Editing a nanobody against a bacterial carrier domain

The target is a bacterial carrier domain-containing protein, or possibly just one domain of it. The binder is a nanobody (VHH) of 121 residues.

Target sequence: MNDKDILNALTQVFSDVFDDDDIVLAPDMTADNIDGWDSQTHVILIVAAEQRFGIKFRTAELESLKNVGHFAQLIQSKLEGAAVS

Starting nanobody: QVQLVESGGGSVQAGGSLRLSCAASGVPSHKTLLGWFRQAPGKQREFVAAIITKRDGIYYADSVKGRFTITRDNAKNTMYLQMDSLKPEDTAVYYCNAYDFRKSKGHPNYWGQGTQVTVSS

This is the structural model for those sequences.
Amino acid sequence: MNDKDILNALTQVFSDVFDDDDIVLAPDMTADNIDGWDSQTHVILIVAAEQRFGIKFRTAELESLKNVGHFAQLIQSKLEGAAVS
Amino acid sequence: QVQLVESGGGSVQAGGSLRLSCAASGVPSHKTLLGWFRQAPGKQREFVAAIITKRDGIYYADSVKGRFTITRDNAKNTMYLQMDSLKPEDTAVYYCNAYDFRKSKGHPNYWGQGTQVTVSS
């Protein structure tokens, strides 16, 4: 998947978790930009992303996330790593 | 006013089943997470399962996937956690949770008092 495809799929993940079809993700967005995104809902977002993309995140990877763009890059990395390099 | 009352906890042998109930009155019809978390002694509270009101999304922690099933009866305002193939490591206090995402409401986050589940070998 390319970066645009990942961002679109991740937007659907956020829309489903927060029940908000008006969410449009941009790479510089953070929890400050999305109503209801906090440490508790973050756990659910991670589970939802793992389920949507068929990947698994490591705790250290999650601790370094800064924004939606970084999250999308991490997903891309996991998808590329799942393919034998 | 949201009120959450858990029931159905107890003791069972490994391999057994329990069904937890959460009477969840006053829960909003949208933009709300309904879920179960658990906490074993000396450990942090951990996510077990959740559903989002008005959505089809159902989410499980890896440790319970395939063994636990979360459901909701909207007519009764009751959420259930069917726990099958129970293991001693499932021993914990289980908490019902309702988290309202609406900023206009201040993101109210409601927890039940918890129900003890004990699985003996």

Numbering runs sequentially along each chain and follows no antibody scheme. The site on the target includes a helical patch around Val17, Phe18, Gln40, Thr41, Val43, Ile44, Val47 and Ala48. Beside it lie Asp16 and two acidic loops, one carrying Asp19, Asp20 and Asp21, the other Asp35, Gly36 and Asp38.

Every structure here is a prediction, and every effect on binding is a computed judgment of the modelled interface, with nothing measured. Each candidate is made from, and compared with, the best design so far, called the parent sequence.

1. K54Y in CDR2 and Y99D in CDR3 are together expected to reduce affinity. The binder's Tyr99 hydrogen-bonds to target Asp38 and lies against Asp38, Gln40 and Thr41. Aspartate gives this up and puts a negative charge beside Asp38, a likely source of repulsion. Binder position 54 only grazes target Asp19 with either side chain.

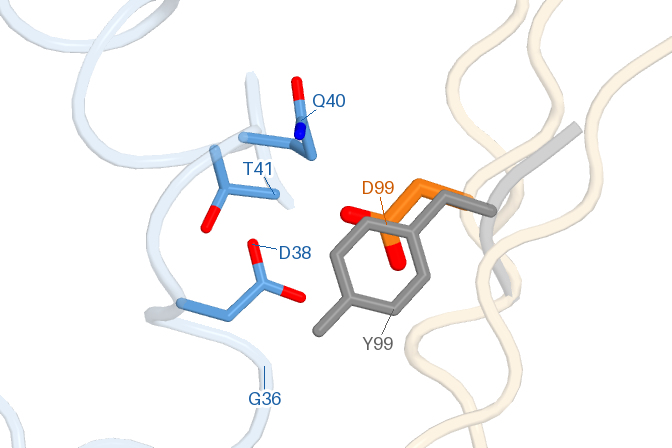
Y99D near target Asp38, Gln40 and Thr41, with the old side chain gray, the new one orange and target residues blue. Only one of the repeated predictions is pictured each time, with dashes for its possible hydrogen bonds; a bond that most other predictions lack is treated as absent in the text.

2. With T53D in CDR2 and Y99L, R102E and K103L in CDR3, predicted affinity falls sharply. No reliable binding mode emerges, so the new contacts are unknown. The edits remove two positive charges near target Asp35, add two negative ones and forfeit the hydrogen bond to target Asp38. That plausibly suits an acidic site poorly.

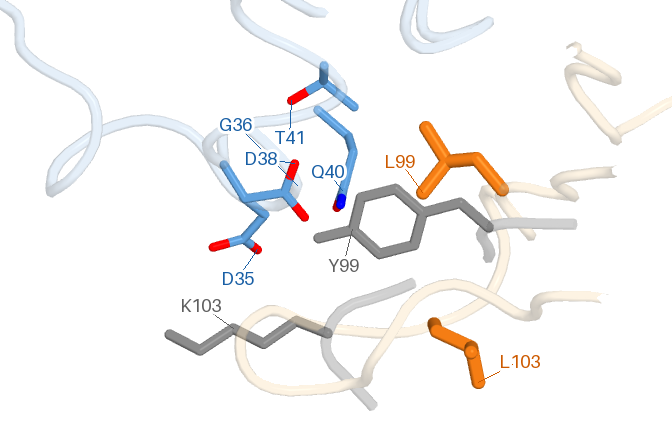
Y99L and K103L, shown with target Asp35, Asp38 and Thr41.

3. I52V in CDR2, joined by Y99M, R102Y and H107S in CDR3, is expected to reduce affinity. The binder's Val52 keeps contact with target Val17 and adds Asp19. Met99, however, retains only target Thr41 and loses the hydrogen bond to Asp38, while Tyr102 and Ser107 find no lasting partner. A looser hold by CDR3 may be responsible.

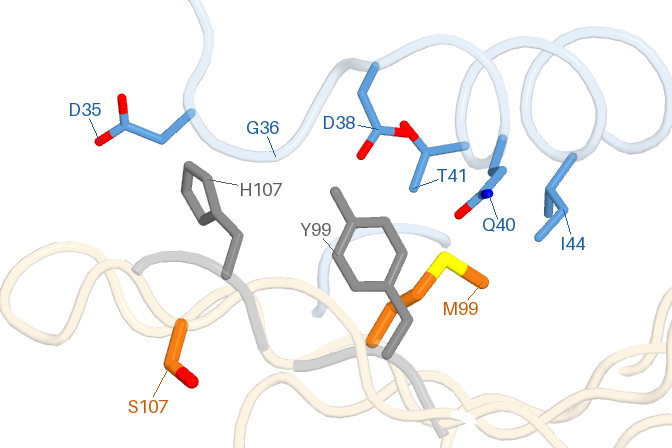
Y99M and H107S, with target Gly36, Asp38 and Thr41.

4. K54R and R55Y in CDR2, with N97V and R102S in CDR3, bring a large expected drop in affinity. The complex cannot be modelled with confidence. In the parent sequence, Arg55 forms salt bridges with target Asp16, Asp19 and Asp21, which neutral tyrosine cannot replace. That is the leading suspect, although valine also cannot make Asn97's hydrogen bond to target Gln40.

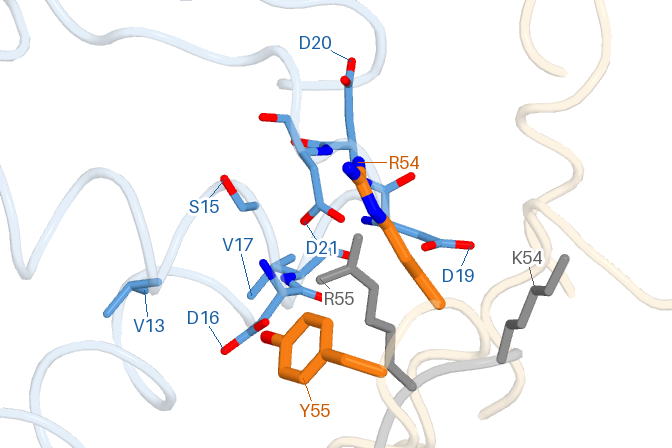
R55Y and K54R laid onto the parent sequence's pose, near target Asp16, Asp19 and Asp21.

5. K31R in CDR1, I52T and T53V in CDR2, and Y99K in CDR3 leave predicted affinity about the same. The binder's Arg31 forms salt bridges with target Asp20 and Asp22, and Lys99 forms one with Asp38. Meanwhile, binder Arg55 loses its bridge to target Asp19, so gains and losses may cancel. The starting design remains the parent sequence.

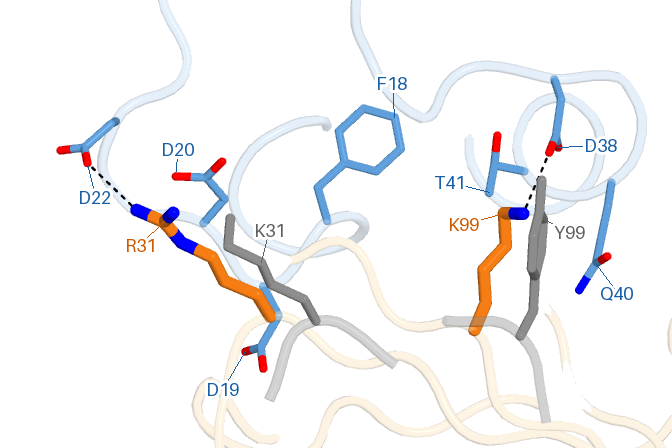
K31R and Y99K, with target Asp19, Asp20, Asp22 and Asp38.

6. H30D in CDR1, G57I in CDR2, and Y99K and G106P in CDR3 are expected to enhance affinity. The binder's Lys99 again pairs with target Asp38 while keeping Thr41, and Ile57 rests against target Asp16, where glycine had no stable contact. Pro106 may stiffen its loop without engaging the target. Asp30 sits near the like-charged target Asp19, so it may be merely tolerated. All four edits enter the parent sequence.

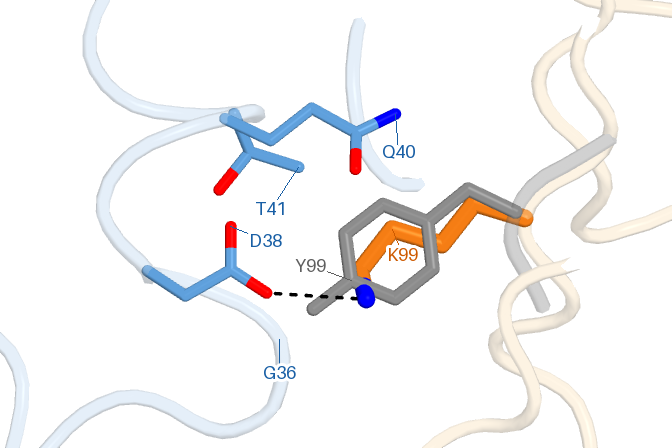
Y99K, with target Gly36, Asp38, Gln40 and Thr41.

7. The CDR2 pair I52V and K54R raises predicted affinity. The binder's Lys54 only brushed target Asp19, whereas arginine lies against it and forms a salt bridge, probably helped by its broad guanidinium group. Val52 preserves the contact with target Val17. The new bridge is the likelier explanation, and both edits are carried forward.

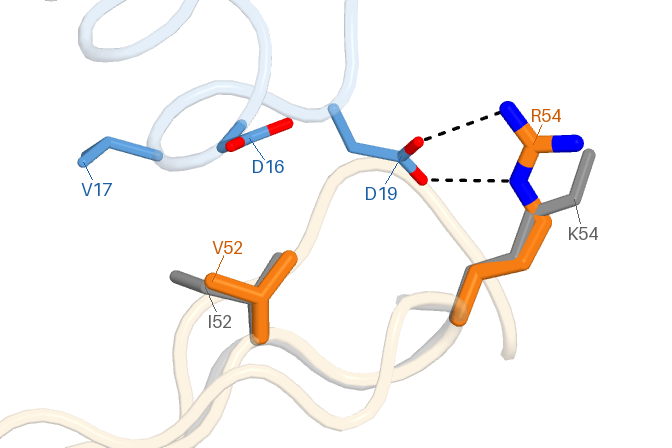
I52V and K54R beside target Asp16, Val17 and Asp19.

8. Affinity is expected to fall steeply with A50V and V52M in CDR2 plus K105H and N109S in CDR3. Locally, little looks amiss: binder Val50 reaches target Ile44, Met52 keeps Val17, and His105 and Ser109 hydrogen-bond to Asp35 and Gln40, respectively. Yet binder Tyr59 loses target Ile44, and Lys31 loses its salt bridge to Asp20. The bulkier CDR2 side chains may displace their neighbors.

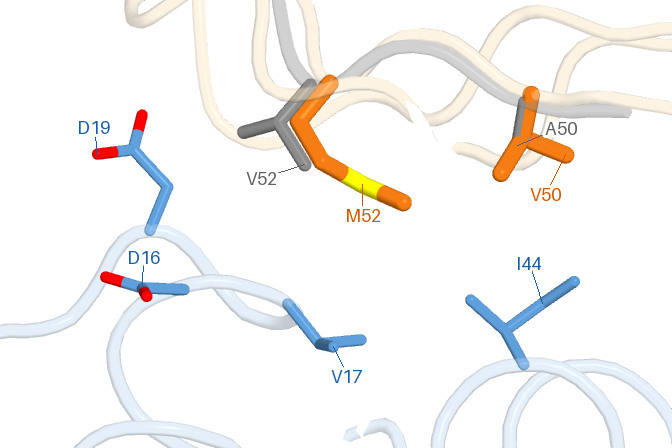
V52M and A50V, shown with target Val17 and Ile44.

9. K31R in CDR1 and N109S in CDR3 make essentially no difference to predicted affinity. The binder's Arg31 keeps lysine's salt bridge to target Asp20, while the shorter Ser109 loses the hydrogen bond to Gln40. Elsewhere, binder Lys105 gains a bridge to target Asp35, and Phe101 slips off Gly36 and Thr41. Neither edit is kept here.

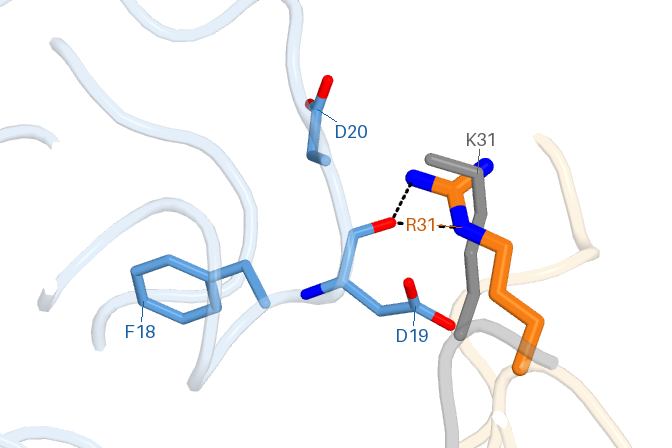
K31R next to target Phe18, Asp19 and Asp20.

10. K31R in CDR1, now with K105P and H107S in CDR3, is expected to enhance affinity. The binder's Arg31 hydrogen-bonds to the backbone of target Phe18 and Asp19 and still pairs with Asp20. Pro105 stays against target Asp35, and Ser107 bonds to that aspartate through both backbone and side chain. Since the earlier K31R candidates were neutral, a better-shaped CDR3 may contribute. This becomes the parent sequence.

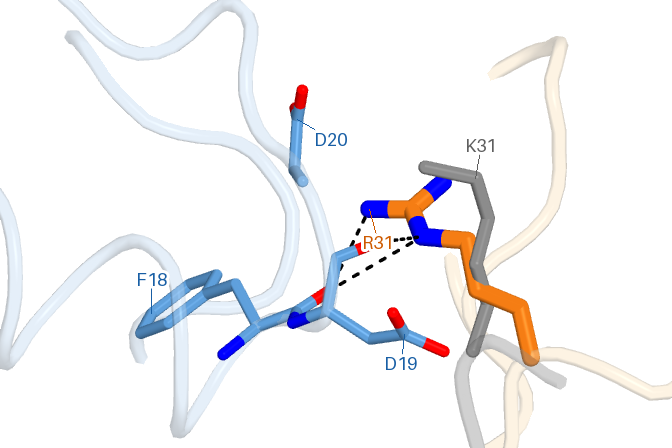
K31R and the target's Phe18, Asp19 and Asp20.

11. For T53V in CDR2 and P108E in CDR3, the prediction is roughly unchanged affinity. Neither binder position holds a lasting contact before or after, which probably explains the tolerance, even though the side-chain bonds from binder Ser107 and Asn109 to target Asp35 and Asp38 lapse. The parent sequence stays.

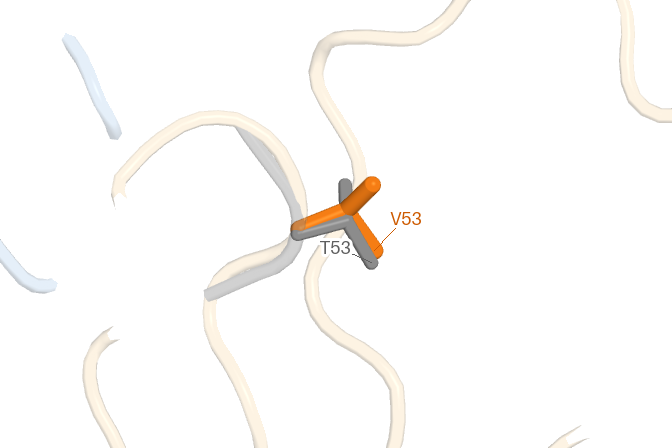
T53V, with no target residue near enough to draw.

12. L33I in CDR1, Y59V in CDR2, and P106R and N109H in CDR3 are expected to reduce affinity greatly. The binder's Tyr59 spans target Val17, Ile44 and Ala48, while the smaller valine reaches only Val47 and Ala48. Ile33 picks up target Val17, apparently without making up the loss. CDR3 suffers too, as His109 drops the hydrogen bond to target Asp38 and Ser107 lets go of Asp35.

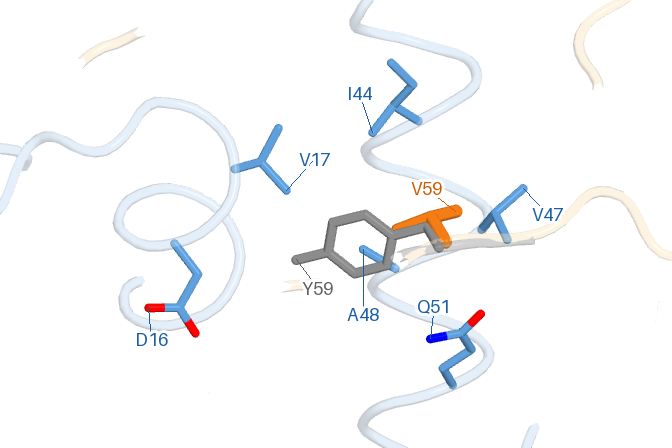
Y59V, with target Val17, Ile44, Val47 and Ala48.

13. Y59H in CDR2 and K99L in CDR3 cause a large predicted loss of affinity. The binder's His59, smaller and more polar than tyrosine, keeps target Ile44 and Ala48 but misses Val17. Leu99 touches only target Gly36, giving up Thr41 and the salt bridge to Asp38. Either loss could matter.

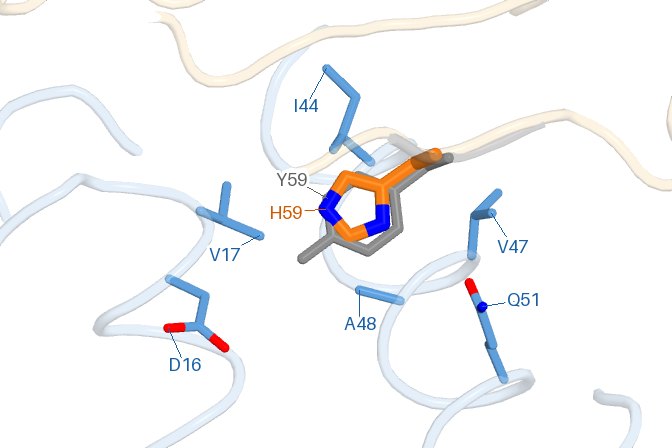
Y59H near target Val17, Ile44 and Ala48.

14. With L34M in CDR1 and D100L in CDR3, expected affinity holds about level. Neither the old nor the new side chains engage the target. Removing a negative charge brings no evident benefit here, presumably because it has no target aspartate as a close neighbor. The edits are not retained.

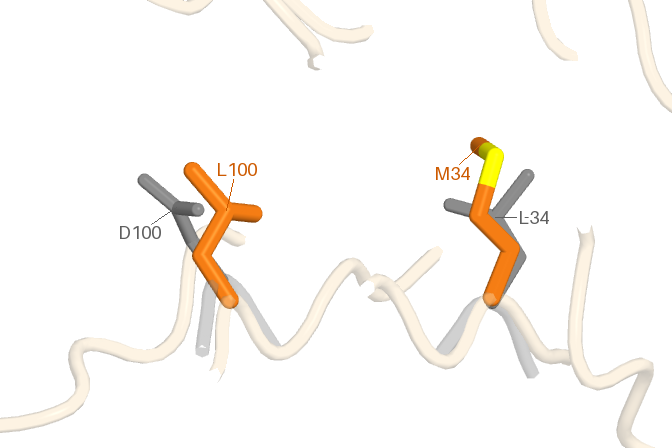
L34M and D100L, with no target residue close enough to appear.

15. R31Y in CDR1, together with R54G and R55L in CDR2, is expected to reduce affinity drastically. No dependable complex is predicted. In the parent sequence these arginines share out target Asp16, Asp19, Asp20 and Asp21, and none of their replacements can form a salt bridge. Charge pairing with this cluster appears to anchor the nanobody.

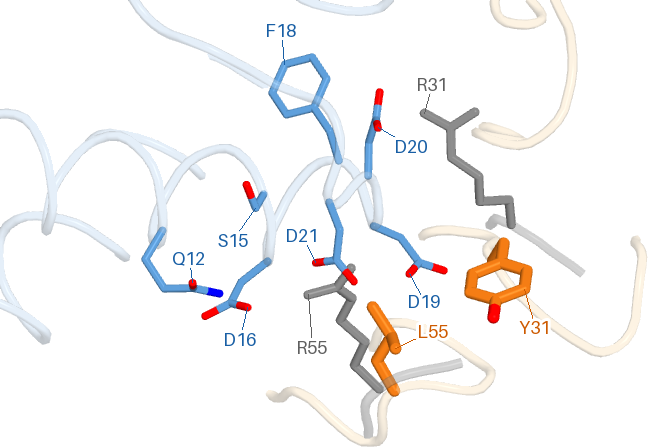
R55L and R31Y laid onto the parent sequence's pose, beside target Asp16, Asp19, Asp20 and Asp21.

16. Y59F in CDR2 and F101R in CDR3 lower predicted affinity by a wide margin. The binder's Phe59 keeps tyrosine's contacts with target Val17, Ile44 and Ala48. Arg101 stays on target Phe18 and gains a salt bridge to Asp35, but leaves Gly36, while binder Arg31 loses its bond to Phe18's backbone. The contacts do not clearly explain so large a drop, and either the missing hydroxyl at 59 or the missing ring at 101 could contribute.

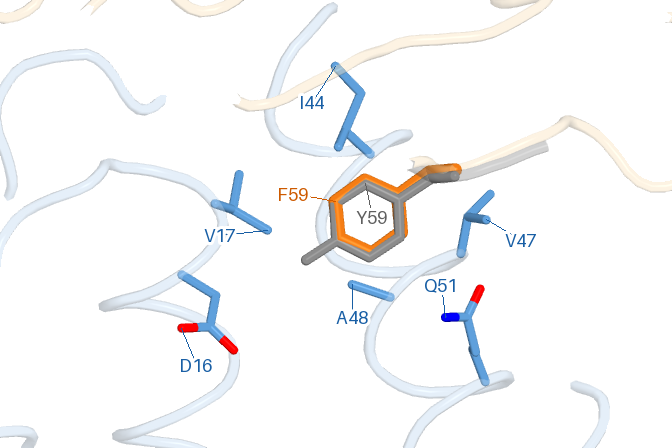
Y59F, shown with target Val17, Ile44 and Ala48.

17. R54I in CDR2 and N109S in CDR3 are expected to reduce affinity severely. The binder's Ile54 only skims target Asp19, losing arginine's salt bridge, and Ser109 hydrogen-bonds to target Gln40 in place of Asp38. Since N109S also appears in the neutral candidate 9, the loss of Arg54 is the likelier cause.

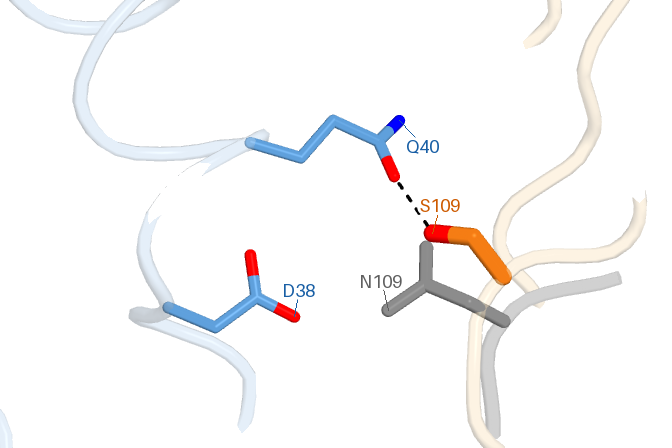
N109S with target Asp38 and Gln40.

The best design overall is candidate 10, which carries H30D, K31R, I52V, K54R, G57I, Y99K, K105P, G106P and H107S. Its interface is modelled with confidence, and its predicted affinity is far above the starting design's.

Final nanobody: QVQLVESGGGSVQAGGSLRLSCAASGVPSDRTLLGWFRQAPGKQREFVAAIVTRRDIIYYADSVKGRFTITRDNAKNTMYLQMDSLKPEDTAVYYCNAKDFRKSPPSPNYWGQGTQVTVSS

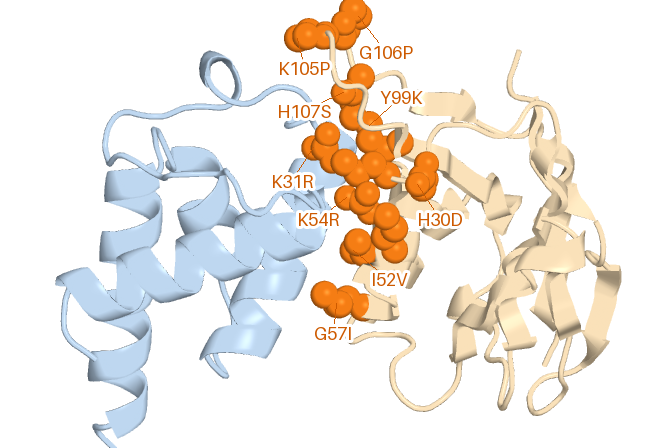
The final complex, with the target pale blue, the binder pale orange and side chains that differ from the start as orange spheres.

The predictions favor positive charge placed directly against the target's aspartates. That means arginine at binder positions 54 and 55, arginine or lysine at 31 for target Asp20, and lysine at 99 for target Asp38. Around target Asp35, they favor a CDR3 with Pro105, Pro106 and a hydrogen-bonding Ser107, though these arrived alongside other edits.

On the helical patch, the models favor nonpolar cover of the right size. Binder Leu33, Phe47, Ala50 and Tyr59 gather around target Ile44, Val52 meets target Val17, and Phe101 rests on target Phe18.

The changes to avoid, on this computed evidence, are stripping the positive charges from CDR1 and CDR2, putting an acidic or aliphatic residue at 99, enlarging positions 50 and 52 together, and replacing Tyr59 or Phe101. Every candidate changes several residues, so these preferences are inferences from combinations.